The target is a PRC-barrel domain-containing protein from Actinoplanes solisilvae, and the sequence here may be just one domain of it. The binding site is a patch of strands and their adjoining loops.

Target sequence: MRLTEIDGRRVMAAGTAVTVGRVAGVVIDPRQGIVVALRVKGAPSGDTLRWADVSGIGADAVMVASPDAVGEAVDRTAEILGTKHEFVGKRLLTDTGSDLGLVIDVAFDEQDGAVTALHTEDGRIGDADLIGCGSYGVVVRRHA

Starting minibinder, 73 residues: SKEARRLLALLLGYWGEGMEEELAKLLRELAKELNISEIKTMAREMGNTDEQIEDFIKDLRKFAKEAGIPVNQ

Here is the predicted structure of the unmutated complex.
Amino acid sequence: MRLTEIDGRRVMAAGTAVTVGRVAGVVIDPRQGIVVALRVKGAPSGDTLRWADVSGIGADAVMVASPDAVGEAVDRTAEILGTKHEFVGKRLLTDTGSDLGLVIDVAFDEQDGAVTALHTEDGRIGDADLIGCGSYGVVVRRHA
Amino acid sequence: SKEARRLLALLLGYWGEGMEEELAKLLRELAKELNISEIKTMAREMGNTDEQIEDFIKDLRKFAKEAGIPVNQ
């Protein structure tokens, strides 16, 4: 799953066919290399859906158990949202200072949210561990 | 140097993640090798735009002043 594939998908409550809102962004914790939340627009209950509260991902929708799953950002998610946390548009650097290109997308596992690759204008980087996503760059350590 | 390049990459990637003690250690070591002009040149070599570099240097000067880290021009 990529950020550009999940962005704009409907968030729907199971069993009611009610659209709760739409995905407006993905919150990644760069220290753990995982998706921790989705940003949601158009939901009356809030603007944040914890990744753990996603019950499934269909072709056209992100599924939750109830509309109550969309709420406020708290704890680590709120901390990340207070930073320039977005990956797309930043330079991808190695921890040795090599420029790997401009980040255009991020791939992650649909099951556990683990970041699996960074997509740049020059290709896919899947052989690296995420180290940081700061205001001025995304940093990875390439595998040996 | 390769070490200066490594230090700058980590500064760019950790900036604003709430790692102030780590940032201070990295900057203190980087400032031993590079002045501001050299930091700008290296950031450009890493693909940063002029606008990104100017914003970074403003942040870096402010942080250095608050942390008591001397950085040469």
């Amino acid at each position: 799953m990529r950020l550009t594939e999940i962005d704009g998908r409907r968030v729907m409550a199971a069993g009611t066919a009610v659209t709760v809102g739409r995905v407006a962004g993905v919150v990644i914790d760069p220290r753990q290399g995982i998706v921790v939340a989705l940003r949601v627009k158009g939901a009356p209950s809030g603007d944040t859906l914890r990744w753990a509260d996603v019950s499934g991902i269909g072709a056209d929708a992100v599924m939750v158990a109830s509309p109550d799953a969309v709420g406020e950002a708290v704890d680590r998610t709120a901390e990340i949202l207070g930073t320039k946390h977005e990956f797309v548009g930043k330079r991808l650097l190695t921890d040795t200072g090599s420029d790997l290109g401009l980040v255009i997308d991020v791939a992650f596992d649909e099951q556990d949210g683990a970041v699996t690759a960074l997509h740049t204008e020059d290709g896919r980087i899947g052989d690296a561990d995420l180290i940081g996503c700061g205001s001025y760059g995304v940093v990875v350590r390439r595998h040996a | 140097s390769k070490e200066a390049r490594r230090l700058l990459a980590l500064l760019l990637g950790y900036w604003g993640e709430g790692m102030e003690e780590e940032l201070a250690k990295l900057l203190r070591e980087l400032a031993k090798e590079l002045n501001i002009s050299e930091i700008k040149t290296m950031a450009r070599e890493m693909g940063n735009t002029d606008e990104q570099i100017e914003d970074f240097i403003k942040d870096l000067r402010k942080f250095a002043k608050e942390a008591g880290i001397p950085v040469n021009q």

The binder's first helix lies against target Leu93 and Gly97. The end of that helix and the following loop hydrogen-bond to the target backbone from Cys133 to Gly137, while the fourth helix meets target Tyr136.

All structures and outcomes here come from a prediction model rather than measurement, so real binding may differ. Every change is in the binder, and each variant is compared with the parent sequence, the best design up to that point.

## Variant 1: Ala9Val

Ala9, in the first helix, only grazes target Leu93, Thr94, Gly97 and Val139. The predicted verdict on Ala9Val is a loss. Valine packs against target Asp95, Gly97 and Val139, but binder Leu12 loses its packing on target Leu93 and its backbone hydrogen bonds to Tyr136 and Gly137. The branched side chain probably nudges the helix out of position.

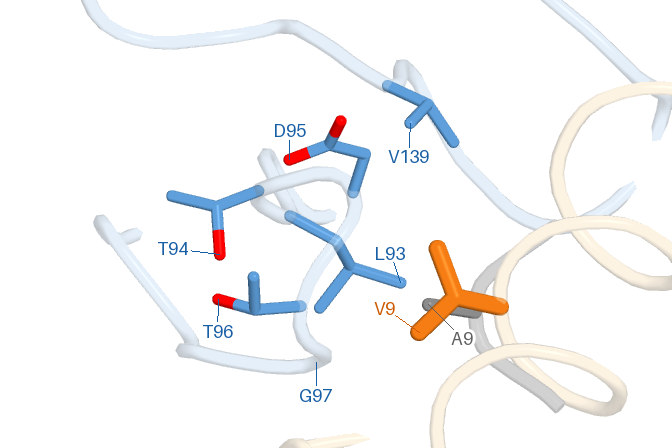
Ala9Val near target Leu93, Asp95, Gly97 and Val139, with the old side chain gray, the new one orange and target residues blue. Only one of the repeated predictions is pictured each time, with dashes for its possible hydrogen bonds; the text follows the consensus of the predictions, so the two can differ.

## Variant 2: Arg5Lys, Leu10Asn, Gln52Phe

Arg5 packs on target Gly97 and hydrogen-bonds to its backbone. Leu10 brushes target Asp95 and Val139, and Gln52, in the fourth helix, brushes target Gly89 and Tyr136. With these changes introduced, predicted affinity falls sharply. The model cannot place the binder reliably, so no single change can be blamed.

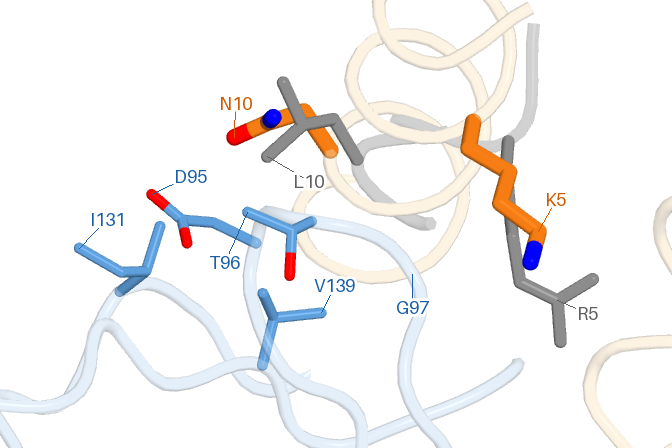
Arg5Lys and Leu10Asn beside target Asp95, Gly97 and Val139.

## Variant 3: Arg6Tyr, Asp59Ala

Arg6 lightly touches target Asp95 and Thr96, while Asp59, in the fourth helix, packs on target Tyr136 and hydrogen-bonds to it. The pair is predicted to be strongly affinity-reducing, and no dependable binding arrangement emerges. Alanine cannot replace the aspartate's side-chain hydrogen bond, though the bulky tyrosine may also contribute.

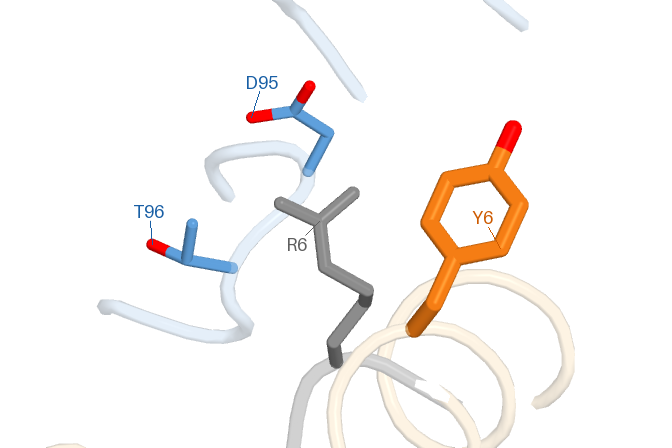
Arg6Tyr beside target Asp95 and Thr96.

## Variant 4: Leu10Asn, Asp55Val, Asp59Met

Leu10 sits at the edge of target Asp95 and Val139. Both aspartates pack on target Tyr136 and hydrogen-bond to it, Asp55 through its backbone. Given these changes, the model expects greatly diminished binding, and the binder's placement becomes uncertain. Removing both carboxylates may disturb the tyrosine's surroundings, but Leu10Asn could matter too.

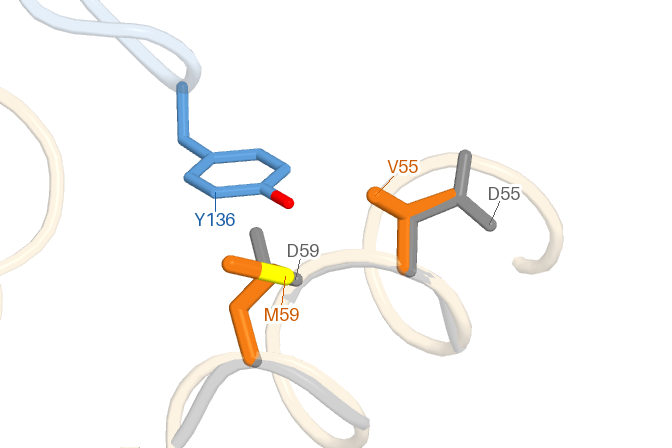
Asp55Val and Asp59Met around target Tyr136, with the variant laid onto the parent's pose.

## Variant 5: Trp15Met

Trp15, in the loop after the first helix, packs on target Ser135 and Tyr136, and its backbone hydrogen-bonds to Ser135. Against the parent sequence, Trp15Met is predicted to be weaker. Methionine keeps those hydrogen bonds and the tyrosine contact but no longer packs on the serine. Binder Leu12 and Gly13 lose backbone bonds to target Tyr136 and Cys133, suggesting that the broad ring helps seat this stretch.

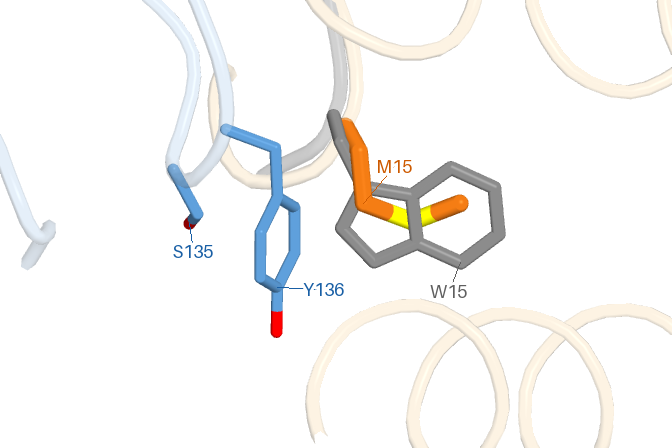
Trp15Met next to target Ser135 and Tyr136.

## Variant 6: Leu12Trp, Glu17Tyr

Leu12 packs on target Leu93 and Tyr136, with backbone bonds to Tyr136 and Gly137. Glu17, in the loop, packs on target Cys133 and hydrogen-bonds to Arg31, Cys133 and Gly134. The pair comes out as a predicted loss. The new tyrosine spreads across target Pro30, Arg31, Thr83, Cys133 and Gly134, but Trp12 lacks the leucine's backbone bonds, and binder Gly13 loses its bond to target Cys133. Extra bulk seems to cost backbone pairing.

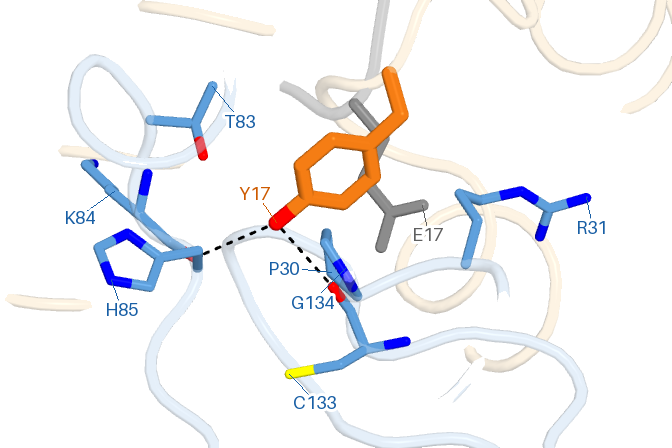
Glu17Tyr among target Pro30, Arg31, Thr83, Lys84, Cys133 and Gly134.

## Variant 7: Asp55Glu

Asp55 meets target Tyr136 through packing and a backbone hydrogen bond. With Asp55Glu introduced, predicted affinity holds about steady. The longer side chain keeps both contacts and forms a salt bridge with target Lys84, while binder Asp59 stops packing on the tyrosine. The two effects may cancel, and the parent sequence stays.

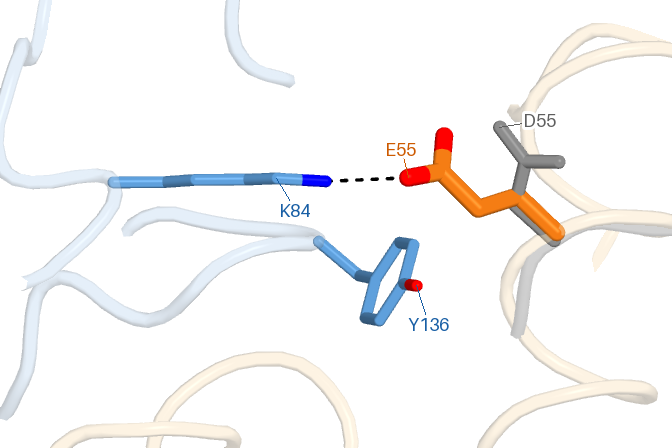
Asp55Glu with target Lys84 and Tyr136.

## Variant 8: Arg6Thr, Ala9Phe, Phe56Ser

Arg6 and Ala9 lightly touch the target between Leu93 and Gly97, and Phe56, in the fourth helix, packs on target Tyr136. The set is predicted to be severely affinity-reducing, leaving no trustworthy model of the complex. Crowding at binder position 9 and lost aromatic packing at 56 are both plausible causes.

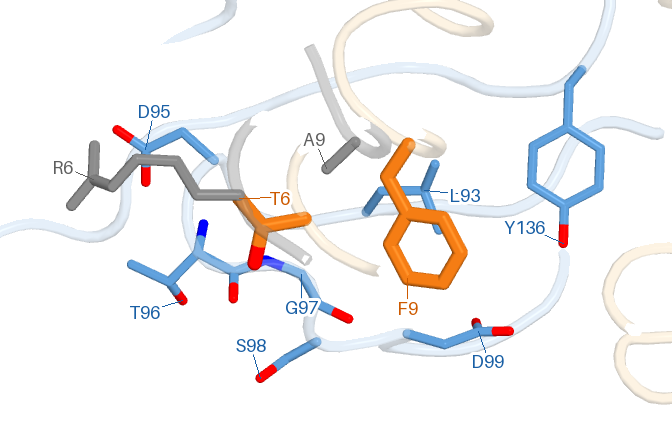
Ala9Phe and Arg6Thr near target Leu93, Asp95, Thr96 and Gly97.

## Variant 9: Met19Arg

Met19, in the loop, makes only glancing contact with target Arg31. Given Met19Arg, the model expects greatly improved binding, and this variant becomes the parent sequence. The arginine hydrogen-bonds to the backbone of target Ile131, despite lying near the like-charged Arg31. Binder Gly47 gains a backbone bond to target Arg91, while binder Glu17 and Met46 lose contacts with target Gly134 and Leu93, respectively. Arginine's long reach probably gives the loop an extra anchor.

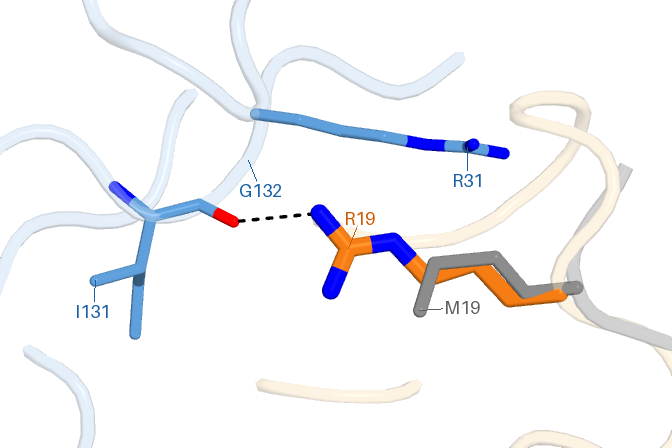
Met19Arg beside target Arg31, Ile131 and Gly132.

## Variant 10: Arg5Gln, Glu17Asp, Asp59Arg

Arg5 holds target Gly97, and Asp59 hydrogen-bonds to target Tyr136. Glu17 now packs on target Pro30, Gly132 and Cys133, with hydrogen bonds to Arg31 and Cys133. Compared with the parent sequence, this variant is predicted to be far weaker. Gln5 only skims the target, and Asp17 keeps just its backbone bond to target Arg31, although Arg59 still bonds to Tyr136. The shorter side chains at 5 and 17 may lack reach, but their effects cannot be separated from the charge reversal at 59.

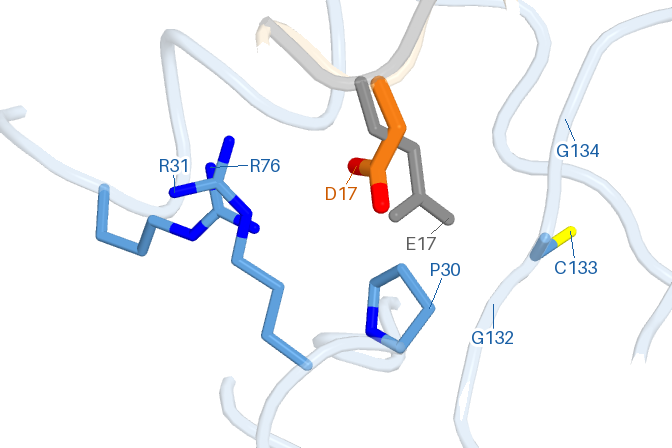
Glu17Asp near target Pro30, Arg31, Gly132 and Cys133.

## Variant 11: Leu10Lys, Glu17Lys, Met46Phe

Leu10 now packs on target Asp95, Glu17 lies against target Pro30, Arg31 and Cys133, and Met46, in the third helix, rests on target Gly97. The predicted verdict is a large loss, with the binder's position unresolved. Lys17 would add positive charge near target Arg31 and binder Arg19, which is one possible cause.

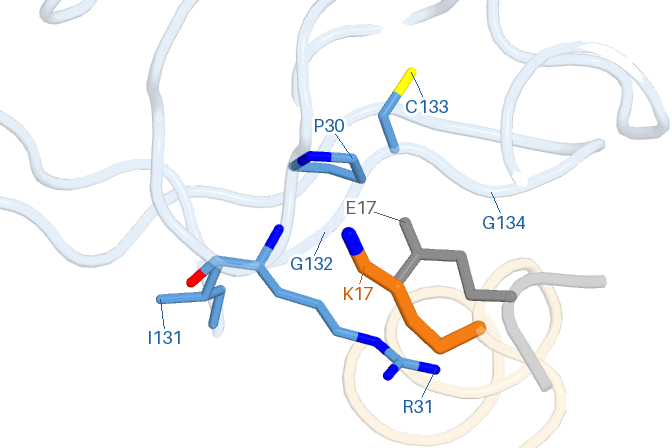
Glu17Lys near target Pro30, Arg31 and Cys133, with the variant laid onto the parent's pose.

## Variant 12: Leu12Phe, Gly47Asp

Leu12 packs on target Leu93 and Tyr136, and Gly47, in the loop after the third helix, makes a backbone bond to target Arg91. With both changes in place, predicted affinity falls. Phenylalanine preserves the leucine's contacts and adds a backbone bond to target Gly137. Asp47 keeps its backbone bond but sits near the negatively charged target Asp99. Repulsion may be responsible, as may the packing that binder Asp55 loses on target Tyr136.

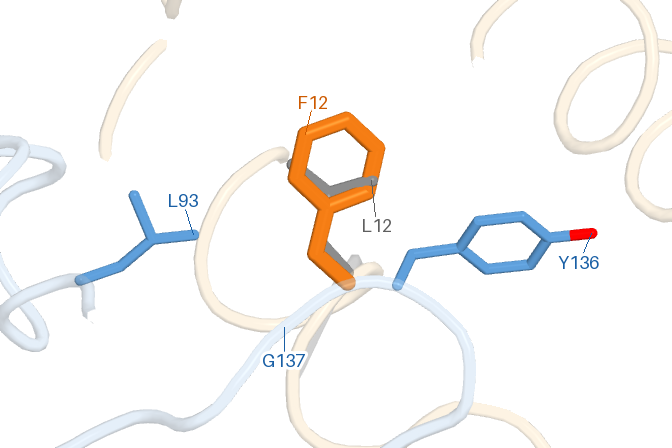
Leu12Phe against target Leu93, Tyr136 and Gly137.

## Variant 13: Arg6Ser, Gln52Asn

Arg6 is in marginal contact with target Asp95 and Thr96, as is Gln52 with target Tyr136. The pair is predicted to be affinity-enhancing, and both changes enter the parent sequence. Ser6 hydrogen-bonds to the backbone of target Asp95 and packs on Thr96, while Asn52 remains peripheral. A short hydroxyl side chain appears to suit this close approach, although neither change is tested alone.

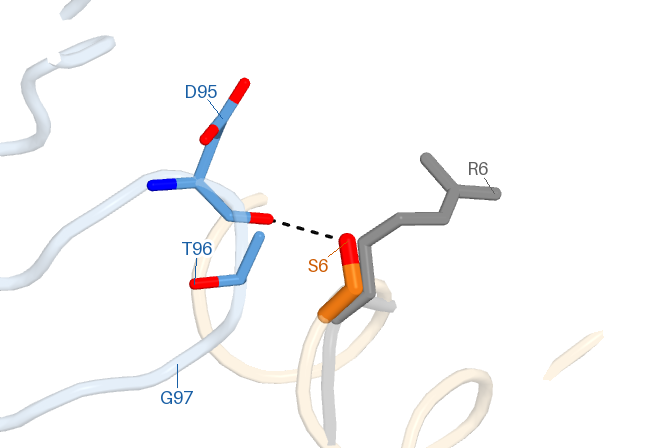
Arg6Ser beside target Asp95, Thr96 and Gly97.

## Variant 14: Leu10Ala, Tyr14Lys

Leu10 packs on target Asp95, and Tyr14, at the end of the first helix, covers target Ile131 and Gly132. Given these changes, the model expects diminished binding. Ala10 makes no lasting contact, Lys14 only grazes the target, and binder Arg19 loses its bond to target Ile131. Glycine leaves the target backbone exposed, and a flat ring probably covers it better than a flexible, charged chain.

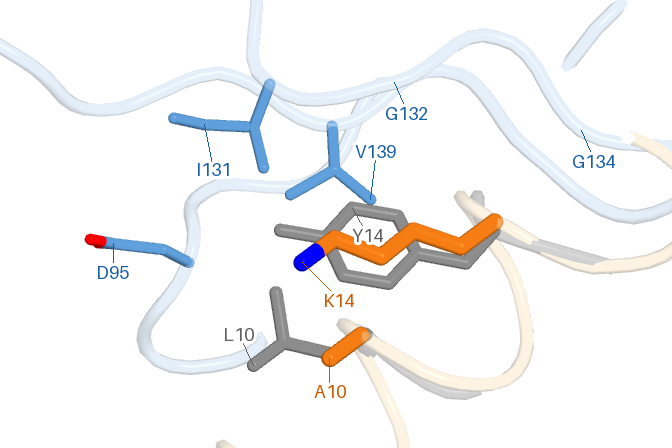
Tyr14Lys and Leu10Ala near target Asp95, Ile131, Gly132 and Val139.

## Variant 15: Phe56Arg

Phe56 packs on target Tyr136 and now also bonds to it through its backbone. Relative to the parent sequence, Phe56Arg is predicted to bind much more weakly. Arginine still packs on the tyrosine, but binder positions 12, 55 and 56 all lose backbone bonds to it. The hydrophobic ring likely organizes the tyrosine's surroundings in a way that a charged chain cannot.

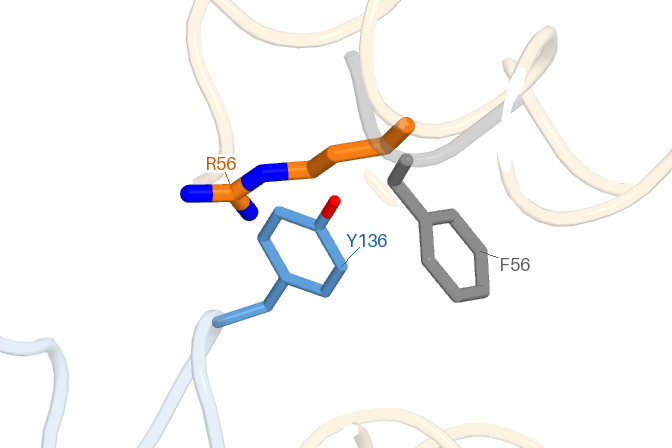
Phe56Arg next to target Tyr136.

## Variant 16: Tyr14Phe, Trp15Met, Glu17Ser

Tyr14 covers target Ile131 and Gly132, Trp15 covers target Ser135 and Tyr136, and Glu17 contacts target Pro30, Arg31, Gly132 and Cys133. The predicted verdict is neutral, so the parent sequence stands. Phe14 packs as tyrosine does, Met15 again gives up packing on target Ser135, and Ser17 makes little contact. Binder Gly16 gains a backbone bond to target Lys84, which may compensate. Neither Trp15 nor Glu17 appears indispensable in this combination.

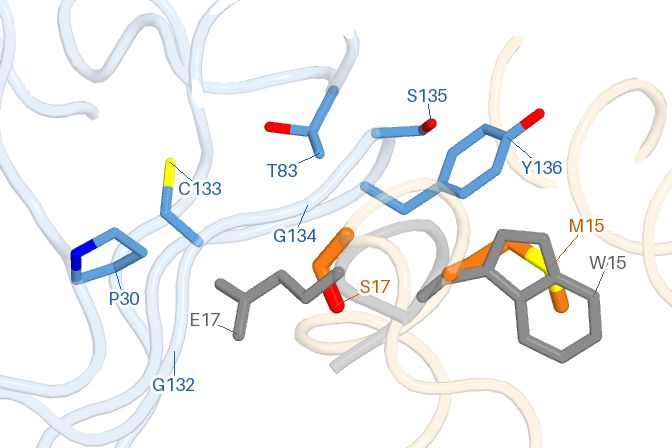
Trp15Met and Glu17Ser near target Thr83, Cys133, Ser135 and Tyr136.

## Variant 17: Tyr14Phe, Glu45Ser, Asn48Gln

Tyr14 lies on target Ile131 and Gly132, Glu45 in the third helix has no regular target contact, and Asn48, in the next loop, now just brushes target Tyr136. With these changes introduced, predicted affinity rises, and all three join the parent sequence. Phe14 keeps its packing and Ser45 stays clear of the target. Gln48 hydrogen-bonds to the backbone of target Tyr136, and binder Asn52 now packs on that residue. Glutamine's extra length may help, but no change is isolated.

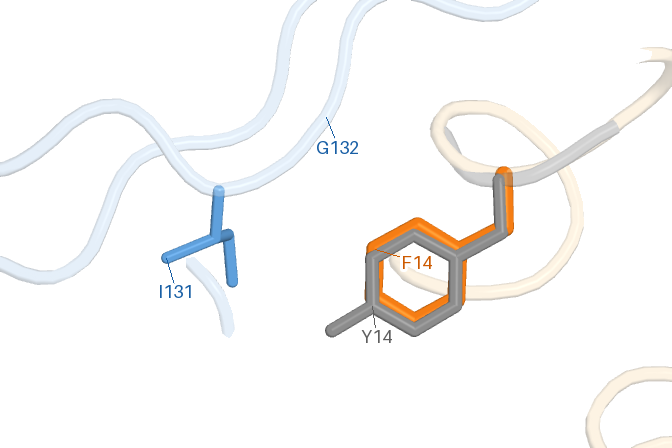
Tyr14Phe over target Ile131 and Gly132.

## Variant 18: Trp15Thr, Glu17Trp, Phe56Trp

Trp15 and Phe56 both pack on target Tyr136, and Glu17 contacts target Arg31 and Cys133. The set is predicted to be strongly affinity-reducing, and the model finds no convincing way to seat the binder. Shrinking one neighbor of the tyrosine while enlarging another may spoil the fit, and Trp17 could crowd the loop.

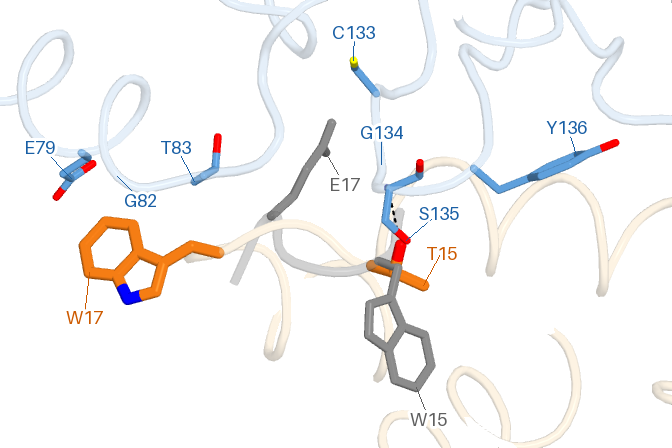
Glu17Trp and Trp15Thr near target Thr83, Cys133, Ser135 and Tyr136.

## Variant 19: Leu12Ala, Asp55Gly, Asp59Pro

Leu12, Asp55 and Asp59 all hydrogen-bond to target Tyr136. The first two also pack on it, and Leu12 reaches target Leu93. Given these changes, the model expects far poorer binding and offers no reliable structure for the complex. Alanine removes hydrophobic surface, and glycine and proline probably destabilize the fourth helix.

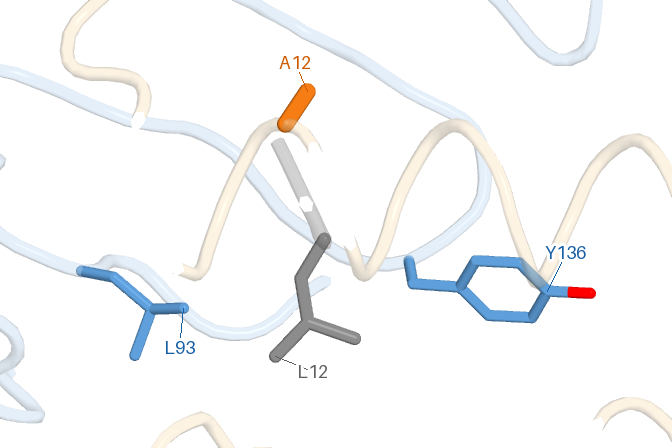
Leu12Ala near target Leu93 and Tyr136, with the variant laid onto the parent's pose.

## The resulting design

The best design is variant 17, which carries Arg6Ser, Tyr14Phe, Met19Arg, Glu45Ser, Asn48Gln and Gln52Asn. It is predicted to bind far better than the starting design, and its interface is modelled with confidence.

Final sequence: SKEARSLLALLLGFWGEGREEELAKLLRELAKELNISEIKTMARSMGQTDENIEDFIKDLRKFAKEAGIPVNQ

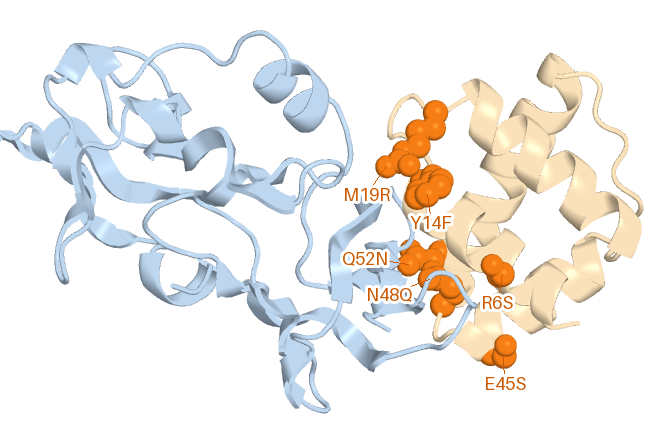
The final complex, with the target pale blue, the binder pale orange and the side chains that differ from the start as orange spheres.

## What the target wants

The predictions favor a binder that pairs its backbone at positions 12, 13 and 15 with the target stretch from Cys133 to Gly137 and surrounds target Tyr136. Around that tyrosine, they favor binder Leu12 and Phe56 for hydrophobic packing, a large side chain at 15, aspartate or glutamate at 55, and hydrogen-bonding partners such as Gln48 and Asp59.

Exposed target backbone offers further holds: binder Arg5 reaches target Gly97, binder Ser6 reaches target Asp95, and binder Arg19, the clearest single predicted gain, reaches target Ile131. The predictions also favor a small residue at binder position 9, leucine at 10 and an aromatic ring at 14, though the evidence for the last two comes from combined changes.

They disfavor valine at binder position 9 and arginine at 56 and, less certainly, large rings at 12 or 17, positive charge at 17, negative charge at 47 and helix breakers in the fourth helix. Above all, avoid added side-chain contacts that come at the expense of the central backbone pairing.